# Variants of a minibinder against ApaG

The target was protein ApaG from Bacteroidota.

Target sequence: MNTLITHDIRVSVTPTYRPDHSNPEQGRYVFSYEIIIENLGAEEVRLMRRHWLIQDATGFVREVEGEGVIGQQPVLLPGEKHQYASWCPLDTEIGRMNGTYLMRRETDLSEFKVGIPEFYLIAPYLLN

Starting binder sequence: SERRREIKRKLKAALRRLRKKFKKRIREGHPEAAEIVLDFVEVFVERGHENALAVTEFLIDLVEELLREMGPNPRLEETLEKAREIERKLKQ

In silico complex, binder last:
């Protein structure tokens, strides 16, 4: 689990290889990742957009940007958490992801970026 | 054991697939791909993964082959030097 705190927002990420959705013989390697976003600050915030950079083992980079997460723009009161999971298919046995969230303070509608910690997607048979 | 042998076969097959993709990428004019592999090698070493040495030796063999085929390349040469340093540390 990798964790990063930006502007009093904690983002924690836990990736998991999904062999049930992967097919190495066809070059399909599917990972899931669980994210926990915690508001450590004193102000109500809303998650507005996500921006992902996804890099496979060959260095090829793809970009995913859009509104919200899993069809939602969650609002976090002080001390509140939001948890979600998503999927990342790769064409190689190893890759990595990093990115940002665009957050908005609901008290004055100011926007700020929150970092998503870099994490590695590794098929477990490469490790041991 | 049978489980350990199966893991070795999967690793060998995975490295074979990766080698093919890396050679294609580098021949297409992207020698930075070797640096990406080095980044992953460093993660394997940092986390103490059992296969760190095997992946490091794979990178060395790959870059050496590419240098023989394509001639001198400063980025590949730097990657090779770093990979050999990692290999020496792992064999201590």
């Amino acid at each position: 689990m990798n964790t990063l705190i930006t502007h009093d927002i904690r983002v924690s990420v836990t990736p998991t290889y999904r062999p049930d959705h992967s097919n190495p013989e066809q070059g399909r390697y599917v990972f899931s990742y669980e994210i926990i976003i915690e508001n450590l600050g004193a102000e109500e915030v809303r998650l507005m957009r996500r921006h992902w950079l996804i890099q496979d083992a060959t260095g090829f980079v793809r970009e995913v940007e859009g509104e919200g997460v899993i069809g939602q723009q969650p609002v976090l009161l002080p001390g509140e958490k939001h948890q979600y999971a998503s999927w990342c298919p790769l064409d190689t046995e190893i890759g990595r992801m990093n990115g940002t969230y665009l957050m908005r303070r609901e008290t004055d509608l100011s926007e700020f970026k929150v970092g998503i910690p870099e994490f590695y997607l590794i098929a477990p048979y490469l490790l041991n | 054991s049978e489980r350990r042998r199966e893991i070795k076969r999967k690793l060998k097959a995975a490295l074979r697939r990766l080698r093919k993709k890396f050679k294609k990428r580098i021949r297409e004019g992207h020698p930075e791909a070797a640096e990406i592999v080095l980044d992953f090698v460093e993660v394997f070493v940092e986390r103490g993964h059992e296969n760190a040495l095997a992946v490091t030796e794979f990178l060395i063999d790959l870059v050496e082959e590419l240098l023989r085929e394509m001639g001198p390349n400063p980025r590949l040469e730097e990657t090779l030097e770093k990979a050999r340093e990692i290999e020496r540390k792992l064999k201590q």

All structures and binding outcomes described here were computed, and none came from measurement.

## Helix 1 opposite target Y125 and E93

For the K10M variant, predicted affinity for the target fell relative to the starting design. K10, in helix 1 of the binder, had rested against target Y125. With methionine there, the binder could not be placed on the target with confidence, so no new contacts could be assigned. Methionine retains a long, flexible chain but lacks the terminal amine, which suggested that the charged end of lysine mattered. The starting sequence remained the working design.

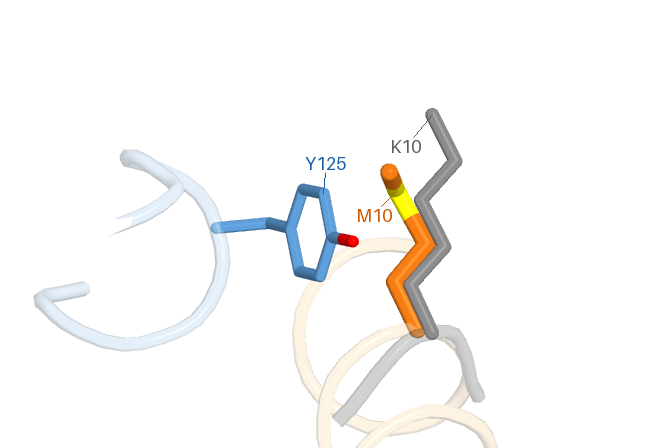
The K10M edit beside target Y125, with the old side chain in gray, the new one in orange and target residues in blue. Dashes in these pictures mark polar contacts in a single prediction; the text follows the consensus of the predictions, so the two can differ.

When the binder took on R17T, the result was a predicted loss of binding. R17, further along helix 1, had formed a hydrogen bond with target Y29 and a salt bridge with target E93. The variant gave no reliable bound arrangement. Threonine is short and uncharged, so it probably could neither reach the tyrosine nor complement the glutamate. R17 was retained.

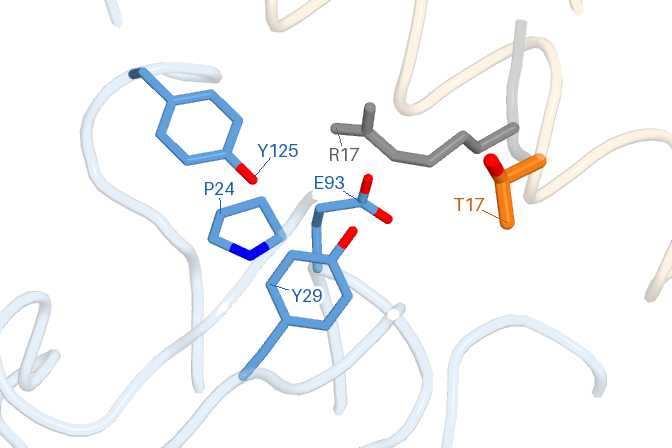
The R17T edit with target P24, Y29, E93 and Y125.

## The two helices along the target's strands, loops and terminal helix

The I36N variant was predicted to leave the binder better able to bind the target. In helix 2, I36 had simply lain against target G59. Asparagine kept that contact and added hydrogen bonds to the backbone of target D56 and A57, and to target R96. Its amide can both donate and accept hydrogen bonds, and it likely satisfied polar groups that isoleucine could only cover. I36N was carried into the working design.

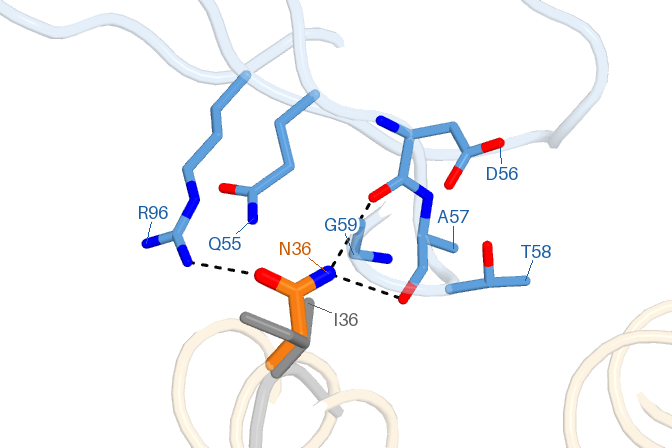
The I36N edit with target Q55, D56, A57, T58, G59 and R96.

The computed estimate was that K10I weakened binding relative to the new working design. Isoleucine still met target Y125 from helix 1, as lysine had, but binder N51 lost its backbone-to-backbone hydrogen bond with target L127. Both methionine and isoleucine had now fared worse than lysine, suggesting that a nonpolar side chain beside the tyrosine was not enough. K10 was kept.

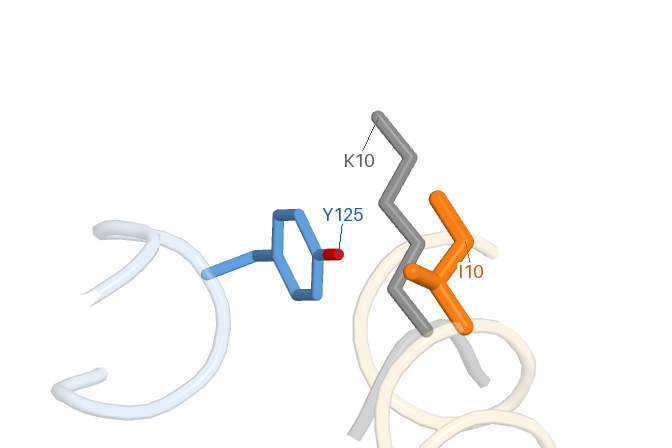
The K10I edit beside target Y125.

Introducing F44L produced a decline in modelled binding. From helix 2, F44 had reached a hydrophobic patch formed by target I122, L126 and L127, whereas leucine only grazed L127. Binder E50 and N51 also lost their backbone hydrogen bonds with target L127. The smaller side chain apparently left the patch underfilled, which may have loosened the neighbouring binder loop. The edit was not adopted.

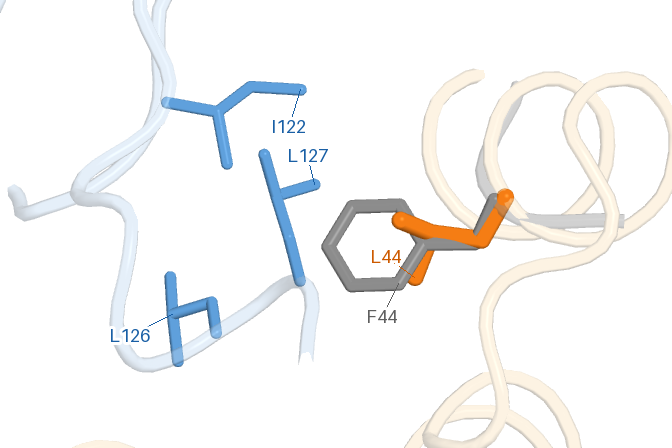
The F44L edit with target I122, L126 and L127.

In the predictions, the L18H design looked like a large step backward. L18, in helix 1, had sat against target T92, and no dependable placement of the binder was obtained with histidine. A rigid, polar imidazole needs hydrogen-bond partners when buried, and a site suited to leucine may not have offered them. L18 stayed in the working design.

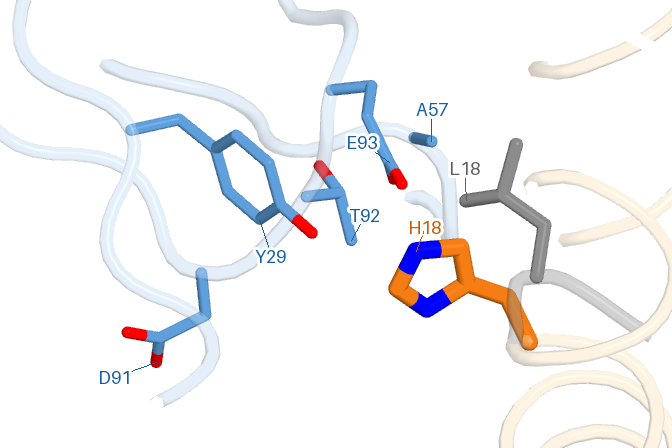
The L18H variant laid onto the earlier design's pose, with target Y29, A57, D91, T92 and E93.

For the A14H variant, predicted affinity fell sharply relative to the working design. A14 lay one turn from L18 in helix 1, with its methyl group against target E93. The histidine variant's position on the target was too uncertain for contacts to be read. A plausible explanation was that the helix approached the target too closely here to accommodate a ring. The edit was set aside.

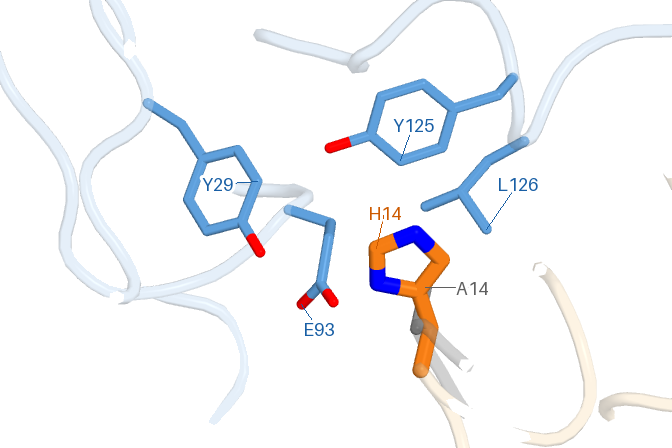
The A14H edit with target Y29, E93, Y125 and L126.

When the binder instead took on A14V, the result was a loss of computed binding. Valine kept the contact with target E93 and also reached target L126, while binder R25 gained a hydrogen bond to the backbone of target T58. However, binder F44 separated from target I122, and binder E50 lost both its backbone hydrogen bond with target L127 and its contact with target N128. Both replacements for alanine were unfavorable, the larger one more so, consistent with a tight site where added bulk displaced other parts of the interface. A14 was retained.

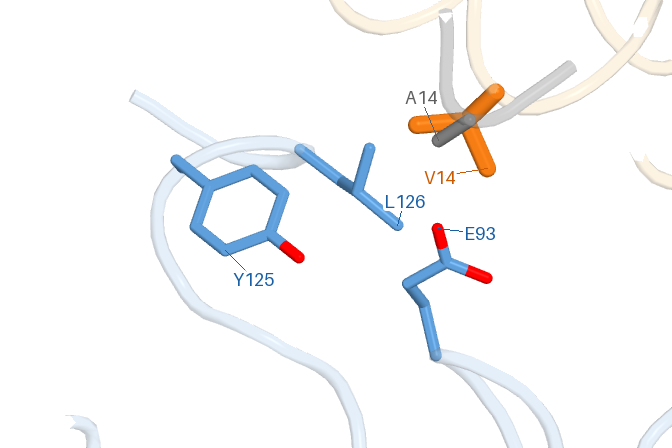
The A14V edit with target E93, Y125 and L126.

The N36T variant was expected to leave the binder less able to bind the target. Threonine touched target A57 and G59 from helix 2, but made none of asparagine's hydrogen bonds to target D56, A57 and R96. In the binder loop, E50 lost its backbone bond with target L127 and its contact with target N128, and N51 no longer lay against target L126. Together with the result for isoleucine, this suggested that position 36 needed the reach and geometry of an amide, which a β-branched side chain did not supply even when polar. N36 was kept.

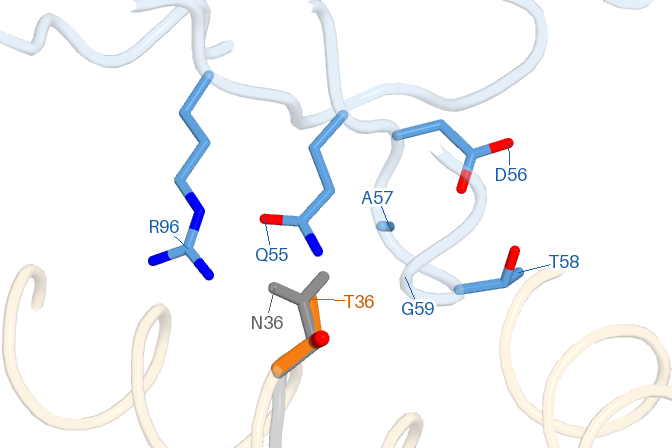
The N36T edit with target Q55, D56, A57, T58, G59 and R96.

The computed estimate was that V37M greatly strengthened binding. At this helix 2 position, valine and methionine alike made only glancing contact with target A57, and the one change elsewhere was that binder R25 lost contact with target F60. The contacts did not explain the gain. Methionine generally suits a helix better than valine and may have stabilized the binder's own fold, although this remained conjecture. V37M joined I36N in the working design.

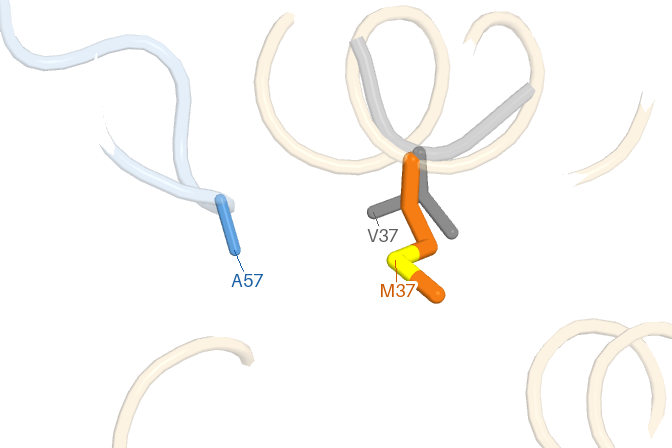
The V37M edit beside target A57.

## The binder loop at the end of the target chain

Introducing H49L brought a decline in predicted binding. In the loop after helix 2, both histidine and leucine lay against target L127. Binder R25 regained its contact with target F60, but target L127 lost its contact with binder F44 and its backbone hydrogen bonds with binder E50 and N51. Although leucine was a reasonable hydrophobic partner for L127, histidine seemed better at holding the loop in position for backbone pairing. H49 was retained.

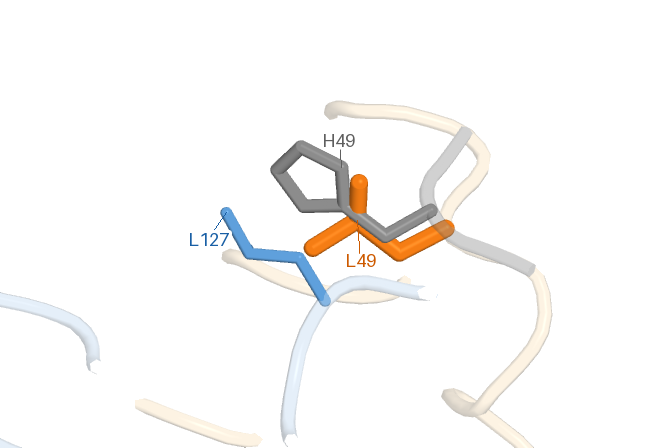
The H49L edit beside target L127.

The N51W design looked like a major setback for modelled binding. In the same loop, N51 had hydrogen-bonded to the backbone of target Y125 and L126, paired its own backbone with that of target L127, and nestled against target L126, L127 and N128. Tryptophan merely brushed target Y125, L126 and N128. Binder A14 also lost contact with target Y125, as did binder F44 with target I94 and I122.

New interactions did not compensate: binder R25 met target F60, binder M37 met target I94, and binder N36 formed a hydrogen bond with target Q55. Asparagine probably capped the exposed backbone at the end of the target's short helix, a role for which a bulky indole is poorly shaped. N51 was kept.

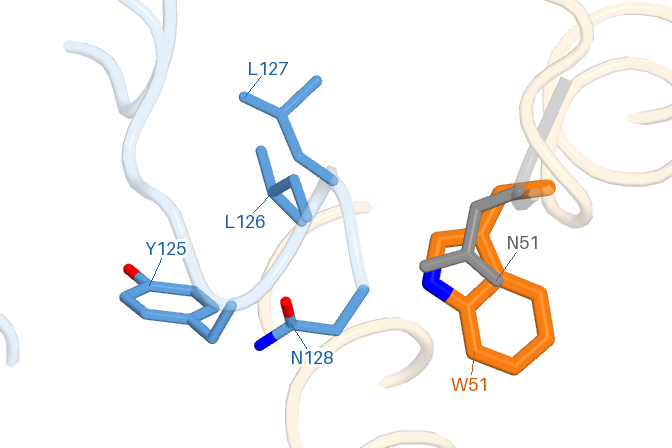
The N51W edit with target Y125, L126, L127 and N128.

## Helix 1 opposite target Y125 and L126

For the I7N variant, predicted affinity rose relative to the working design. I7, near the beginning of helix 1, had touched target N128 in the starting complex but lay against target Y125 in the working design. Asparagine kept the Y125 contact, while binder R25 gained a contact with target F60 and binder A14 lost one with target Y125. No new hydrogen bond to the target appeared, and the contacts offered no clear cause. A polar side chain may simply have suited a partly exposed position. I7N was carried forward with I36N/V37M.

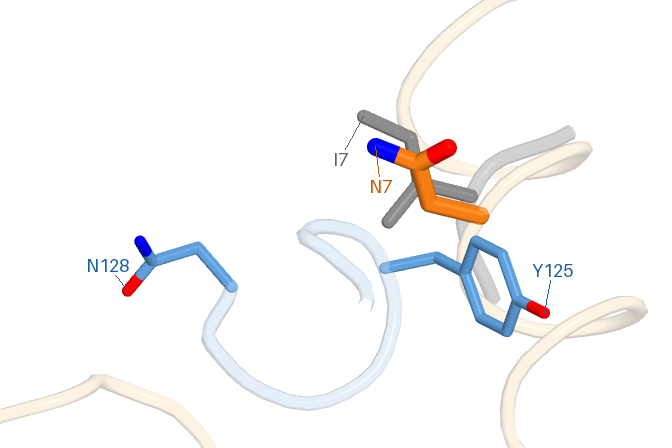
The I7N edit with target Y125 and N128.

When the binder took on L11F, the result was essentially no change in predicted binding. Both side chains rested on target L126 from helix 1, although binder N51 lost its hydrogen bond to the backbone of target Y125 in the variant. The site appeared to accept either hydrophobic residue, with no net benefit from the larger ring. The working design kept L11.

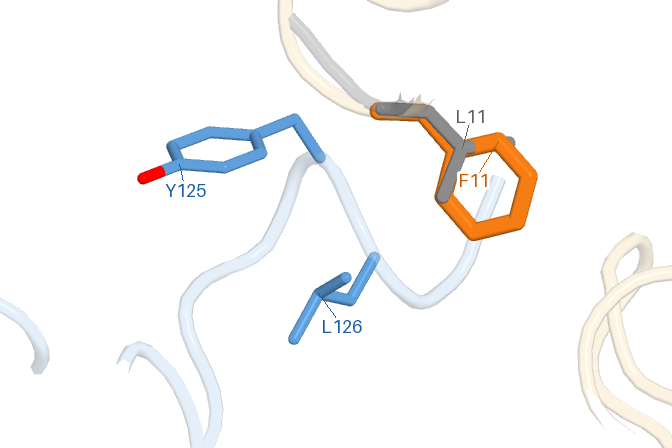
The L11F edit with target Y125 and L126.

## The flanks of the interface near target F60 and N128

The R25M variant was predicted to leave the binder less able to bind the target. Late in helix 1, R25 had stretched across target T58 and F60, whereas methionine touched only T58. Arginine's length and flat guanidinium group suit contact with an aromatic ring, and their loss may have contributed. The F60 contact was unlikely to be the whole explanation, since it had also disappeared in the favorable V37M design. R25 was retained.

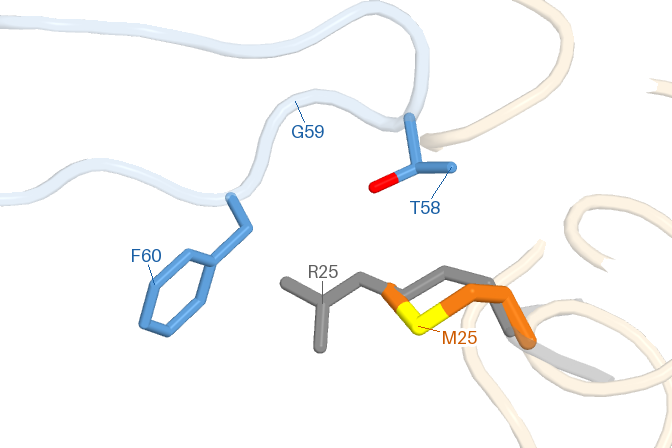
The R25M edit with target T58, G59 and F60.

The computed estimate was that E50Y left binding about the same. Tyrosine preserved this loop position's backbone hydrogen bond with target L127 and its contact with target N128. It added a backbone hydrogen bond to target N128, and binder R47 came into contact with target Y120, without evident benefit. Position 50 seemed to act mainly through its backbone, which would explain why such different side chains performed alike. E50 was kept.

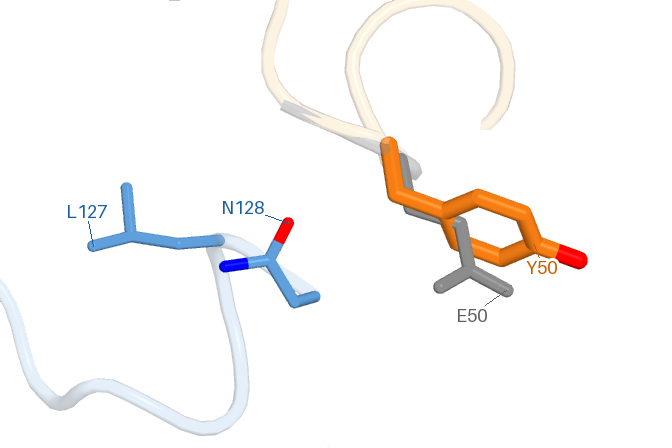
The E50Y edit with target L127 and N128.

## The interface as a whole

The best design overall was I7N/I36N/V37M. It was predicted to bind far better than the starting design, and its interface was modelled with confidence.

Final binder sequence: SERRRENKRKLKAALRRLRKKFKKRIREGHPEAAENMLDFVEVFVERGHENALAVTEFLIDLVEELLREMGPNPRLEETLEKAREIERKLKQ

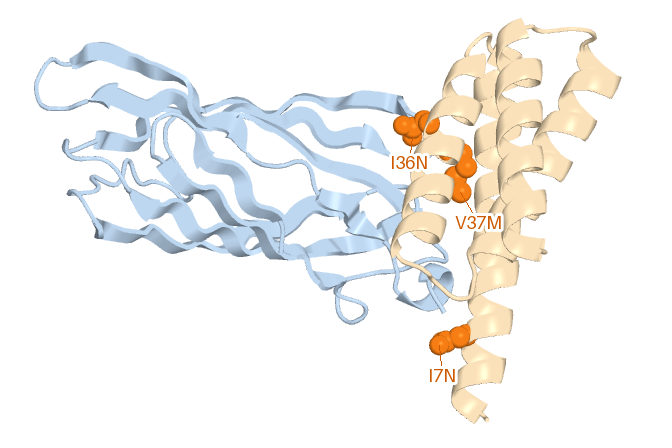
The whole final complex, with the target in pale blue, the binder in pale orange and the side chains changed by I7N/I36N/V37M as orange spheres.

The predictions favored a binder that engaged the end of the ApaG chain through both hydrophobic contact and backbone hydrogen bonds. On the binder, this meant a large aromatic residue at position 44 against target I94, I122, L126 and L127, and leucine or phenylalanine at position 11. It also meant a loop with histidine at 49 and asparagine at 51, while position 50 accepted glutamate or tyrosine. Every design seen to lose a backbone hydrogen bond between this loop and target L127 was predicted to bind less well.

Along binder helix 1, the predictions favored asparagine over isoleucine at 7, lysine at 10, a small residue at 14, leucine at 18, and arginine at 17 and 25. In helix 2, they favored an amide at 36 to meet target R96 and the backbone of target D56 and A57, and methionine over valine at 37. Binder F40 and V43 covered target Y120, and binder D39 formed a salt bridge with target R96, but these positions were not varied.

The edits most strongly disfavored placed a ring at binder position 14, 18 or 51. The predictions also argued against removing the basic side chains at 10, 17 and 25, using leucine at 44 or 49, or placing a β-branched residue at 36.